# Mutations in a minibinder against a PadR family regulator

The target is a PadR family transcriptional regulator from Hominifimenecus microfluidus.

Target sequence: MANKELFTRSATEMIVLTVLAEQDMYAYQIGQEIKQRSHGLFSLSDGVLYSILYKLAKAGYVTEWTEESNRRIRVYYHLEPSGHEHYRNCLKEFYRAFSCLSEILPPEESMNEP

Starting binder sequence: SKKSKKSKKSAEDEDDEDLDAFLNKHLFQLFDKVFSQIMKLVEEYEKADPNSPEAKQIKKDLKILAIIFVGVLLAIIASQ

All structures and changes in binding described here are computational predictions, and none has been checked by measurement.

## L30I+Q37M+L41F

In the binder's first helix, Leu30 grazes target Leu41, Gln37 hydrogen-bonds to target His39 and lies against target Leu41, and the binder's own Leu41 rests on His39. Judged against the starting design, this variant's predicted hold on the target is looser. No reliable bound arrangement emerges. Methionine cannot reproduce the glutamine's hydrogen bond, but the three mutations are not separated.

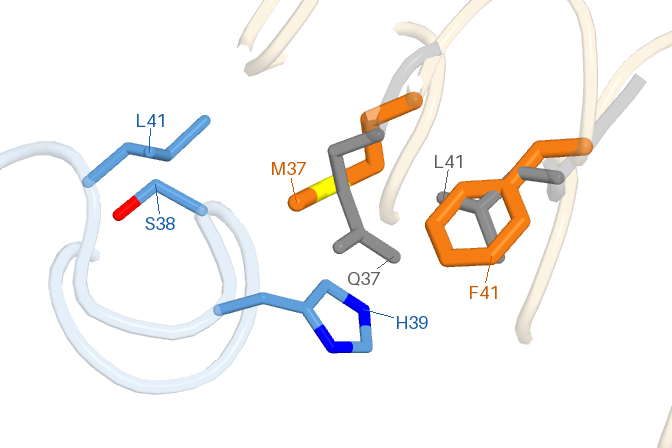
Q37M and L41F near target Ser38, His39 and Leu41, with old side chains gray, new ones orange and target residues blue. Here and below, any dashes link polar atoms that lie close in one sampled model; some don't hold up in repeat predictions, and the text doesn't count them.

## V70P

Val70, in the binder's second helix, sits against target Phe94. V70P within this binding region is predicted to disfavor binding. The variant cannot be placed confidently on the target, plausibly because proline lacks the backbone amide hydrogen that a regular helix needs.

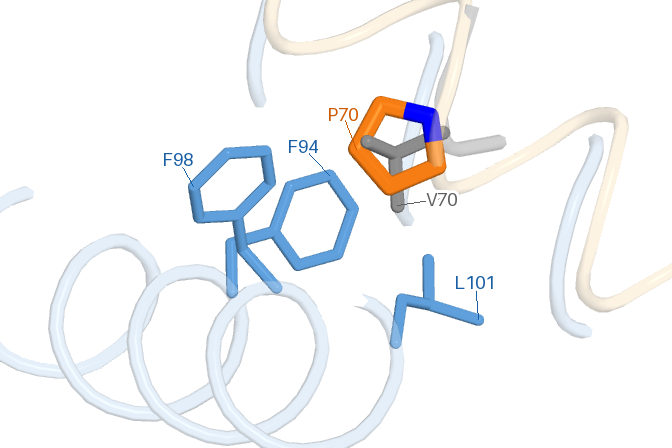
V70P with target Phe94, Phe98 and Leu101.

## D20F+F35K+A66R

Binder Asp20 and Phe35 lie in the first helix and Ala66 in the second, all without steady target contact. The predicted effect of replacing them is a tighter hold, and all three mutations are carried forward. Phe20 meets target Glu5, Arg66 packs against and hydrogen-bonds to target Tyr95, and binder Ile67 now reaches target Leu91. Lys35 makes no lasting contact. The longer side chains at 20 and 66 may widen the interface, although neither is tested alone.

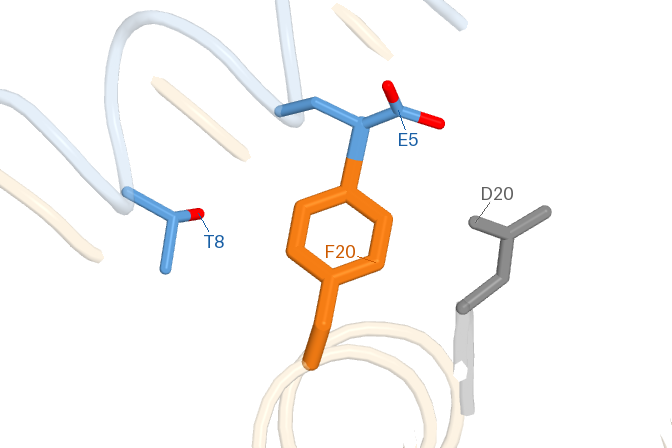
D20F with target Glu5 and Thr8, the old binder laid onto the new pose.

## I67P

Binder Ile67 fits among target Ala11, Met14, Ile15, Leu91 and Phe94. As a result of I67P, much predicted affinity is lost. The model yields no dependable complex. Proline probably both distorts the second helix and leaves this hydrophobic pocket underfilled.

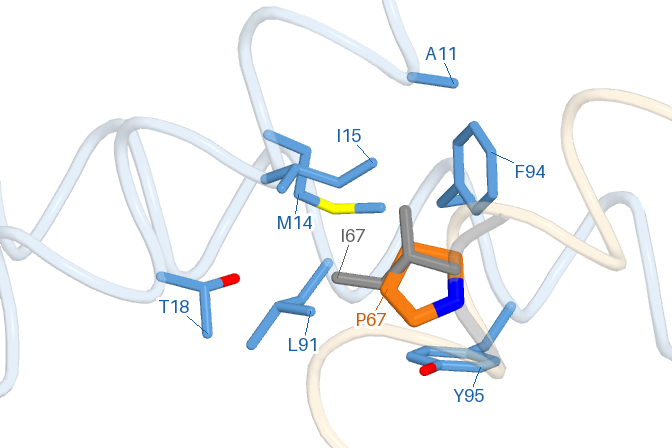
I67P with target Ala11, Met14, Ile15, Leu91 and Phe94.

## L41I+I64M+S79A

Binder Leu41 contacts target His39, Ile64 lies against target Ile15, Thr18, Arg37 and Ser38, and Ser79 brushes target Lys4. When these mutations enter the best design so far, predicted binding declines sharply.

Ile41 scarcely reaches His39, Met64 exchanges Thr18 and Ser38 for target Ile34, and Ala79 rests on Lys4. Elsewhere, binder Lys60 loses its backbone hydrogen bond to Arg37, Lys63 its salt bridge with target Glu22, and Ile67 its contact with Ile15. The longer methionine may unsettle its neighbors, though the other mutations could contribute.

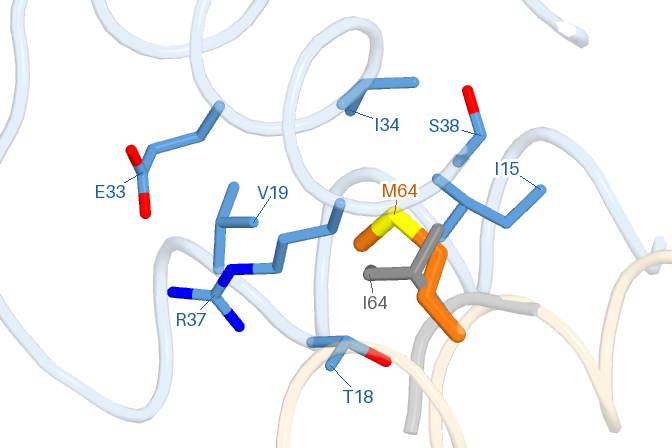
I64M with target Ile15, Thr18, Ile34, Arg37 and Ser38.

## L41Y+I68L+L74D

This variant alters binder Leu41, on target His39; Ile68, on target Ile15 and Phe42; and Leu74, on target Phe7, Phe94 and Ala97. Computed binding is greatly diminished by it. No trustworthy pose is available to explain why, but burying a charged aspartate among nonpolar side chains is a likely cost.

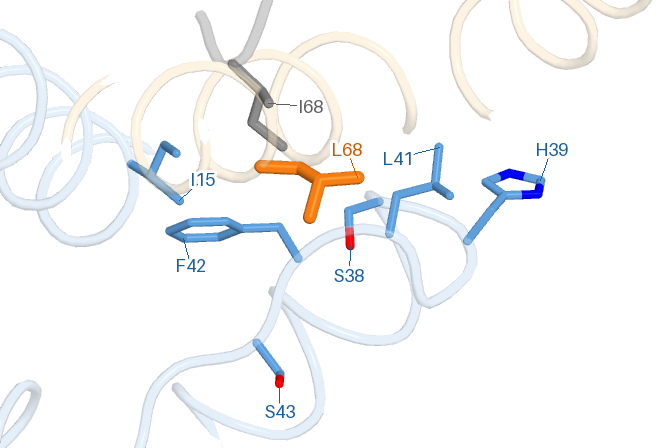
I68L near target Ile15 and Phe42, the variant laid onto the earlier design's pose.

## L41Q+I67L+L74V

Binder Leu41 touches target His39, Ile67 fills the pocket between target Ala11, Met14, Ile15, Leu91 and Phe94, and Leu74 covers target Phe7, Phe94 and Ala97. Against the best design so far, the variant's modelled hold is looser.

The binder shifts, Gln41 and Val74 lack steady contacts, and Leu67 retains only Phe94. Binder Ile68 also leaves Ile15, and Ala78 leaves target Asn3. Positions 67 and 74 remain nonpolar, suggesting that shape matters as well as hydrophobicity, although L41Q confounds the comparison.

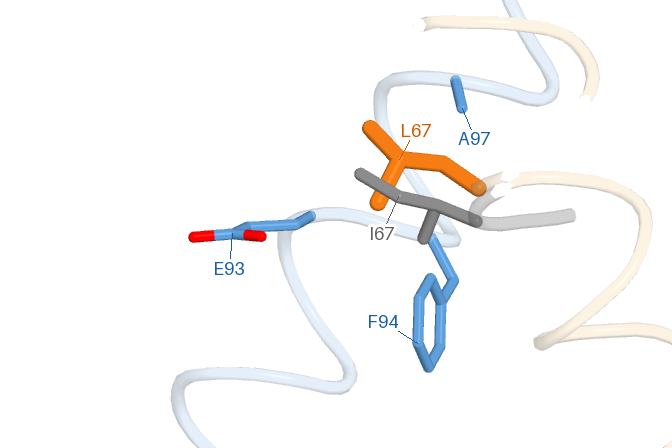
I67L with target Glu93, Phe94 and Ala97, the old binder laid onto the new pose.

## L27W+Q37L+L41R

Binder Leu27 has no steady partner in the best design so far, whereas Gln37 and Leu41 both engage target His39. Mutating this face of the first helix is predicted to disfavor binding. The binder docks differently, with Trp27 on target Phe98, Leu37 just reaching target Leu105 and Arg41 disengaged. Losing the His39 contacts may remove an anchor that orients the helix.

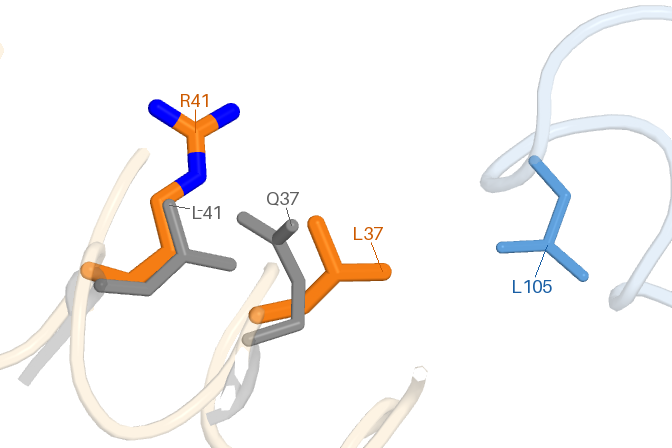
Q37L and L41R with target Leu105, the old binder laid onto the new pose.

## A75Y

Ala75, late in the binder's second helix, only skims target Lys4, Phe7 and Thr8. The expected effect of A75Y is a tighter hold, and the mutation is kept. Tyr75 settles against Thr8 as the pose shifts, while binder Ala78 leaves target Asn3. The ring probably spans a gap that alanine is too short to fill.

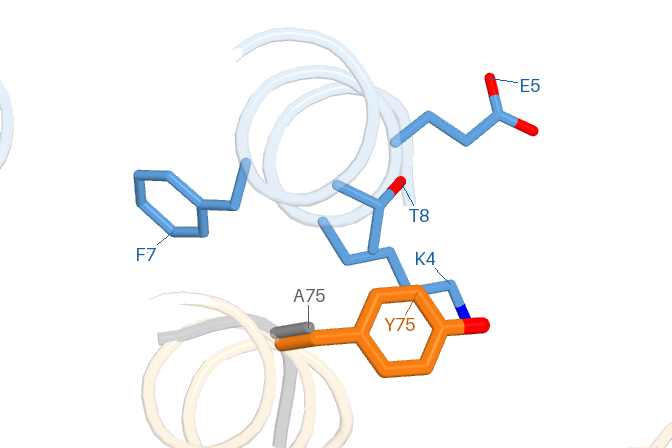
A75Y with target Lys4, Glu5, Phe7 and Thr8.

## V70P

Binder Val70 now contacts target Phe94, Tyr95 and Phe98. With V70P, a large amount of predicted affinity is lost. In a shifted pose, Pro70 keeps both phenylalanines but not Tyr95. Disruption of the helix backbone again offers a likely explanation.

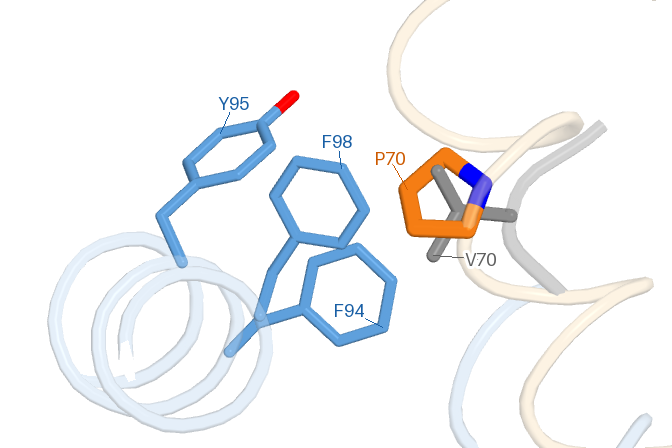
V70P with target Phe94, Tyr95 and Phe98.

## F20Q+I64F+Y75Q

Binder Phe20 no longer has a steady contact, Ile64 lies on target Ile15, Thr18 and Arg37, and Tyr75 meets target Thr8. When all three are replaced, modelled binding declines steeply.

Gln20 and Gln75 reach target Leu6, and Gln75 keeps Thr8 while hydrogen-bonding to the backbone of target Phe7. Phe64 adds target Ile34 and Ser38, and binder Asp16 forms a salt bridge with target Arg9. However, the pose shifts, separating binder Val34, Lys60 and Lys63 from target Leu41, Arg37 and Thr18, respectively. The contacts do not readily explain so large a decline, though Phe64 may crowd its site.

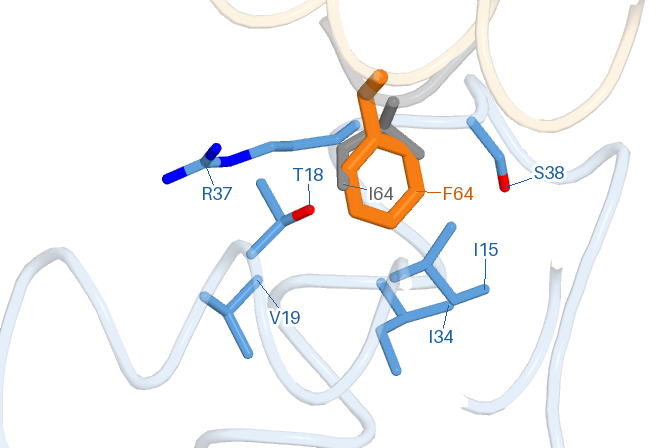
I64F with target Ile15, Thr18, Val19, Ile34, Arg37 and Ser38.

## E14L+E43K+L74M

Here the mutations affect binder Glu14 and Glu43, first-helix residues without steady contacts, and Leu74, which now touches target Phe94 and Leu101. Predicted binding is essentially unaffected, and the variant is not retained. Leu14 and Lys43 stay uninvolved. In a shifted pose, Met74 contacts target Phe7, Ala97 and Leu101, and binder Leu30 meets target Leu41. Methionine appears to trade one set of nonpolar contacts for a comparable one.

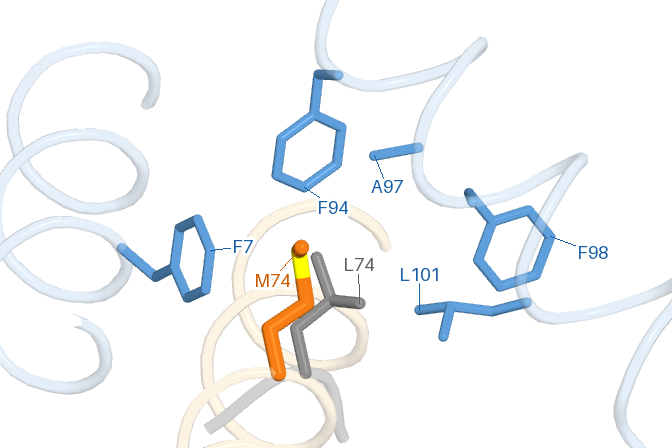
L74M with target Phe7, Phe94, Ala97, Phe98 and Leu101.

## L30F

Binder Leu30 makes only glancing contact with target Leu41. Judged against the best design so far, the L30F variant's predicted hold is firmer, and the mutation is carried forward. Phe30 packs against that leucine, while binder Val34 loses contact with it. The larger ring probably covers this hydrophobic spot more effectively.

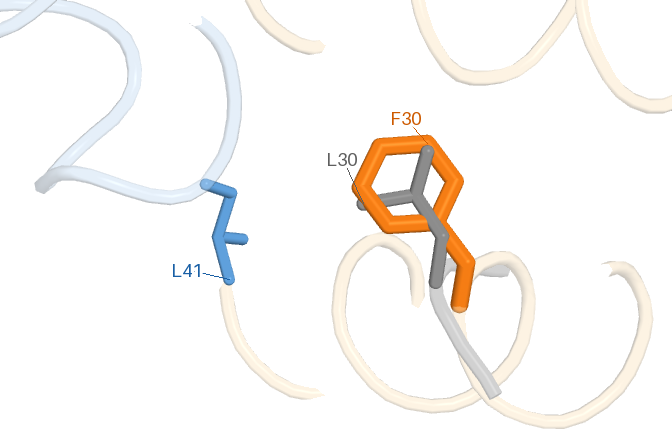
L30F with target Leu41.

## Q37I+V42K+G71A

Binder Gln37 hydrogen-bonds to target His39, Val42 has no steady partner, and Gly71 lies just within reach of target Phe7, Ala11 and Phe94. Together, the mutations are predicted to disfavor binding. Ile37 keeps the packing against target His39 and Leu41, Lys42 and Ala71 contribute little contact, and binder Val34 regains target Leu41. The missing hydrogen bond is a possible cause, but is not isolated here.

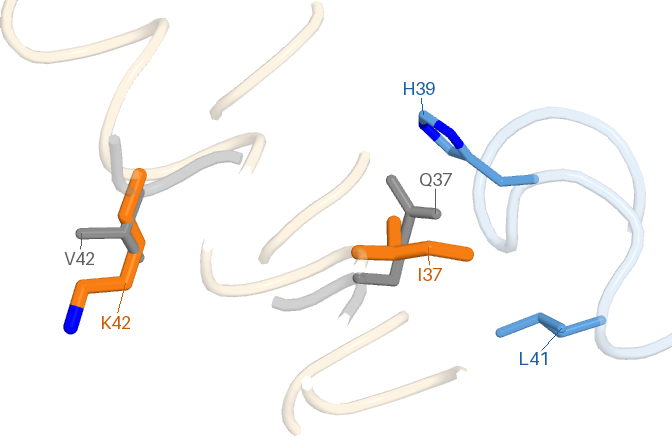
Q37I and V42K with target His39 and Leu41.

## Q37L+G71A+L74M

This variant again replaces binder Gln37, bonded to target His39, and the marginally engaged Gly71, along with Leu74, now on target Phe7 and Phe94. The computed hold is neither clearly tighter nor looser, so the mutations are not kept.

The pose shifts, and Leu37 touches His39 without a hydrogen bond. Ala71 meets Phe7 as binder Ala78 leaves it, and Met74 spreads over target Phe94, Ala97, Phe98 and Leu101. Added nonpolar packing may offset the lost bond.

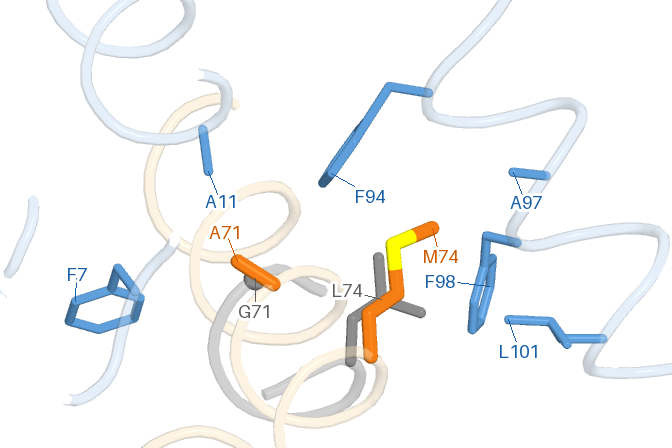
L74M and G71A with target Phe7, Ala11, Phe94, Ala97, Phe98 and Leu101.

## K2N

Lys2 sits in the binder's N-terminal loop without steady target contact. As a result of K2N, predicted affinity is neither appreciably gained nor lost, and lysine stays. Asn2 is equally unengaged, which probably explains the result.

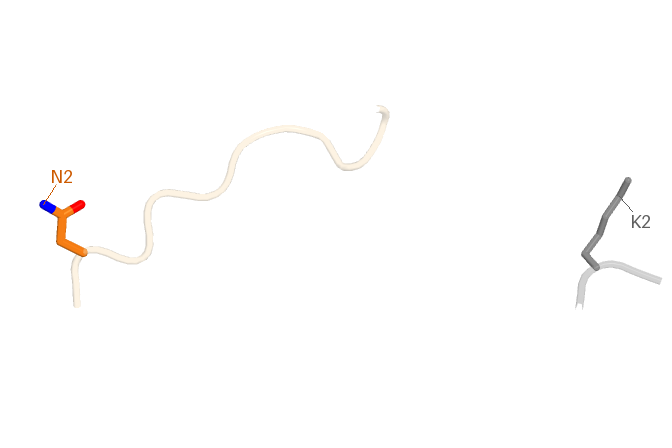
K2N, the old binder laid onto the new pose, with no target residue close enough to draw.

## Q37L

Binder Gln37 hydrogen-bonds to target His39 and packs against it and target Leu41. When Q37L alone is introduced into the best design so far, predicted binding falls sharply. The pose shifts and Leu37 has no steady contact, while binder Asp61 leaves His39 and Val70 leaves target Phe98. The glutamine amide seems to help position the binder. This also suggests that G71A, L74M or both compensate in the earlier combined variant.

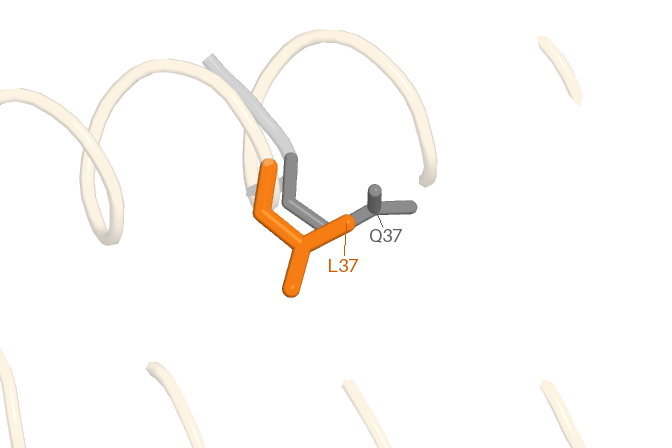
Q37L, the old binder laid onto the new pose, with no target residue near enough to show.

## V70P

Here V70P is examined with binder Phe30 present and Val70 still against target Phe94, Tyr95 and Phe98. Predicted binding is greatly diminished by it. No credible bound structure results, consistent with proline disturbing the second helix in every background tested.

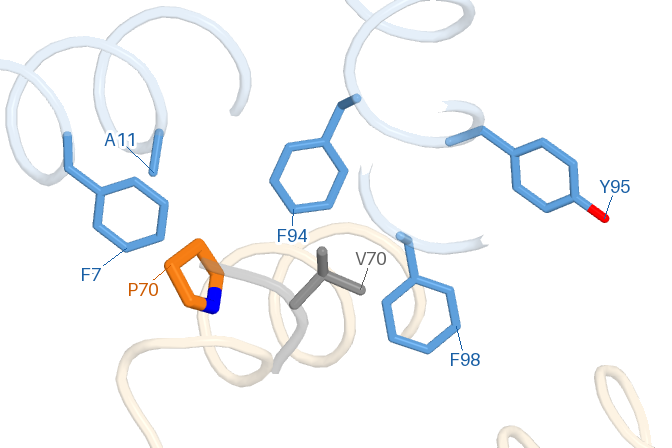
V70P with target Phe7, Ala11, Phe94, Tyr95 and Phe98.

## The final design and what the predictions favor

The best design overall carries D20F+L30F+F35K+A66R+A75Y and is predicted to bind far better than the start, with a confidently modelled interface.

Final binder sequence: SKKSKKSKKSAEDEDDEDLFAFLNKHLFQFFDKVKSQIMKLVEEYEKADPNSPEAKQIKKDLKILRIIFVGVLLYIIASQ

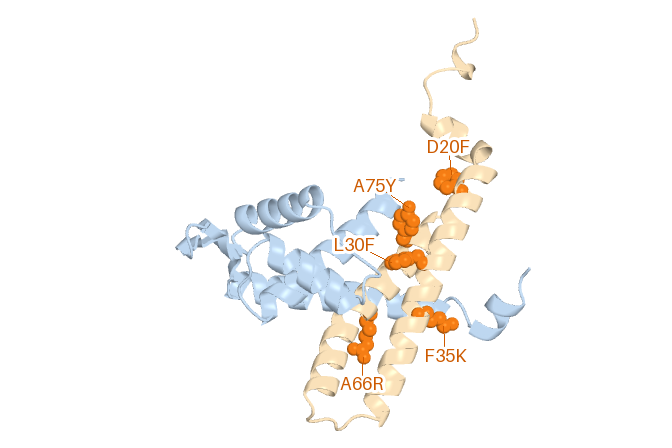
The whole final complex, with the target pale blue, the binder pale orange and side chains that differ from the start as orange spheres.

The predictions favor an unbroken second helix with a closely fitted hydrophobic face. Binder Ile64, Ile67 and Ile68 surround target Ile15, while Val70, Leu73 and Leu74 cover the aromatic patch of target Phe7, Phe94, Tyr95 and Phe98. Polar contacts complete the site: binder Gln37 and Asp61 hydrogen-bond to target His39, and Lys60 makes a backbone hydrogen bond with target Arg37.

Aromatic side chains improve predicted binding at two marginal contacts, with binder Phe30 on target Leu41 and Tyr75 on target Lys4 and Thr8. Binder Arg66, on target Tyr95, may also help, but is supported only as part of a combination.

The predictions argue against proline at binder positions 67 and 70, and against leucine at 37 without compensating changes. Less certainly, because the evidence comes from combined mutations, they favor keeping leucine at 41 and isoleucine at 64, 67 and 68, and choosing leucine or methionine at 74 over a shorter or charged side chain.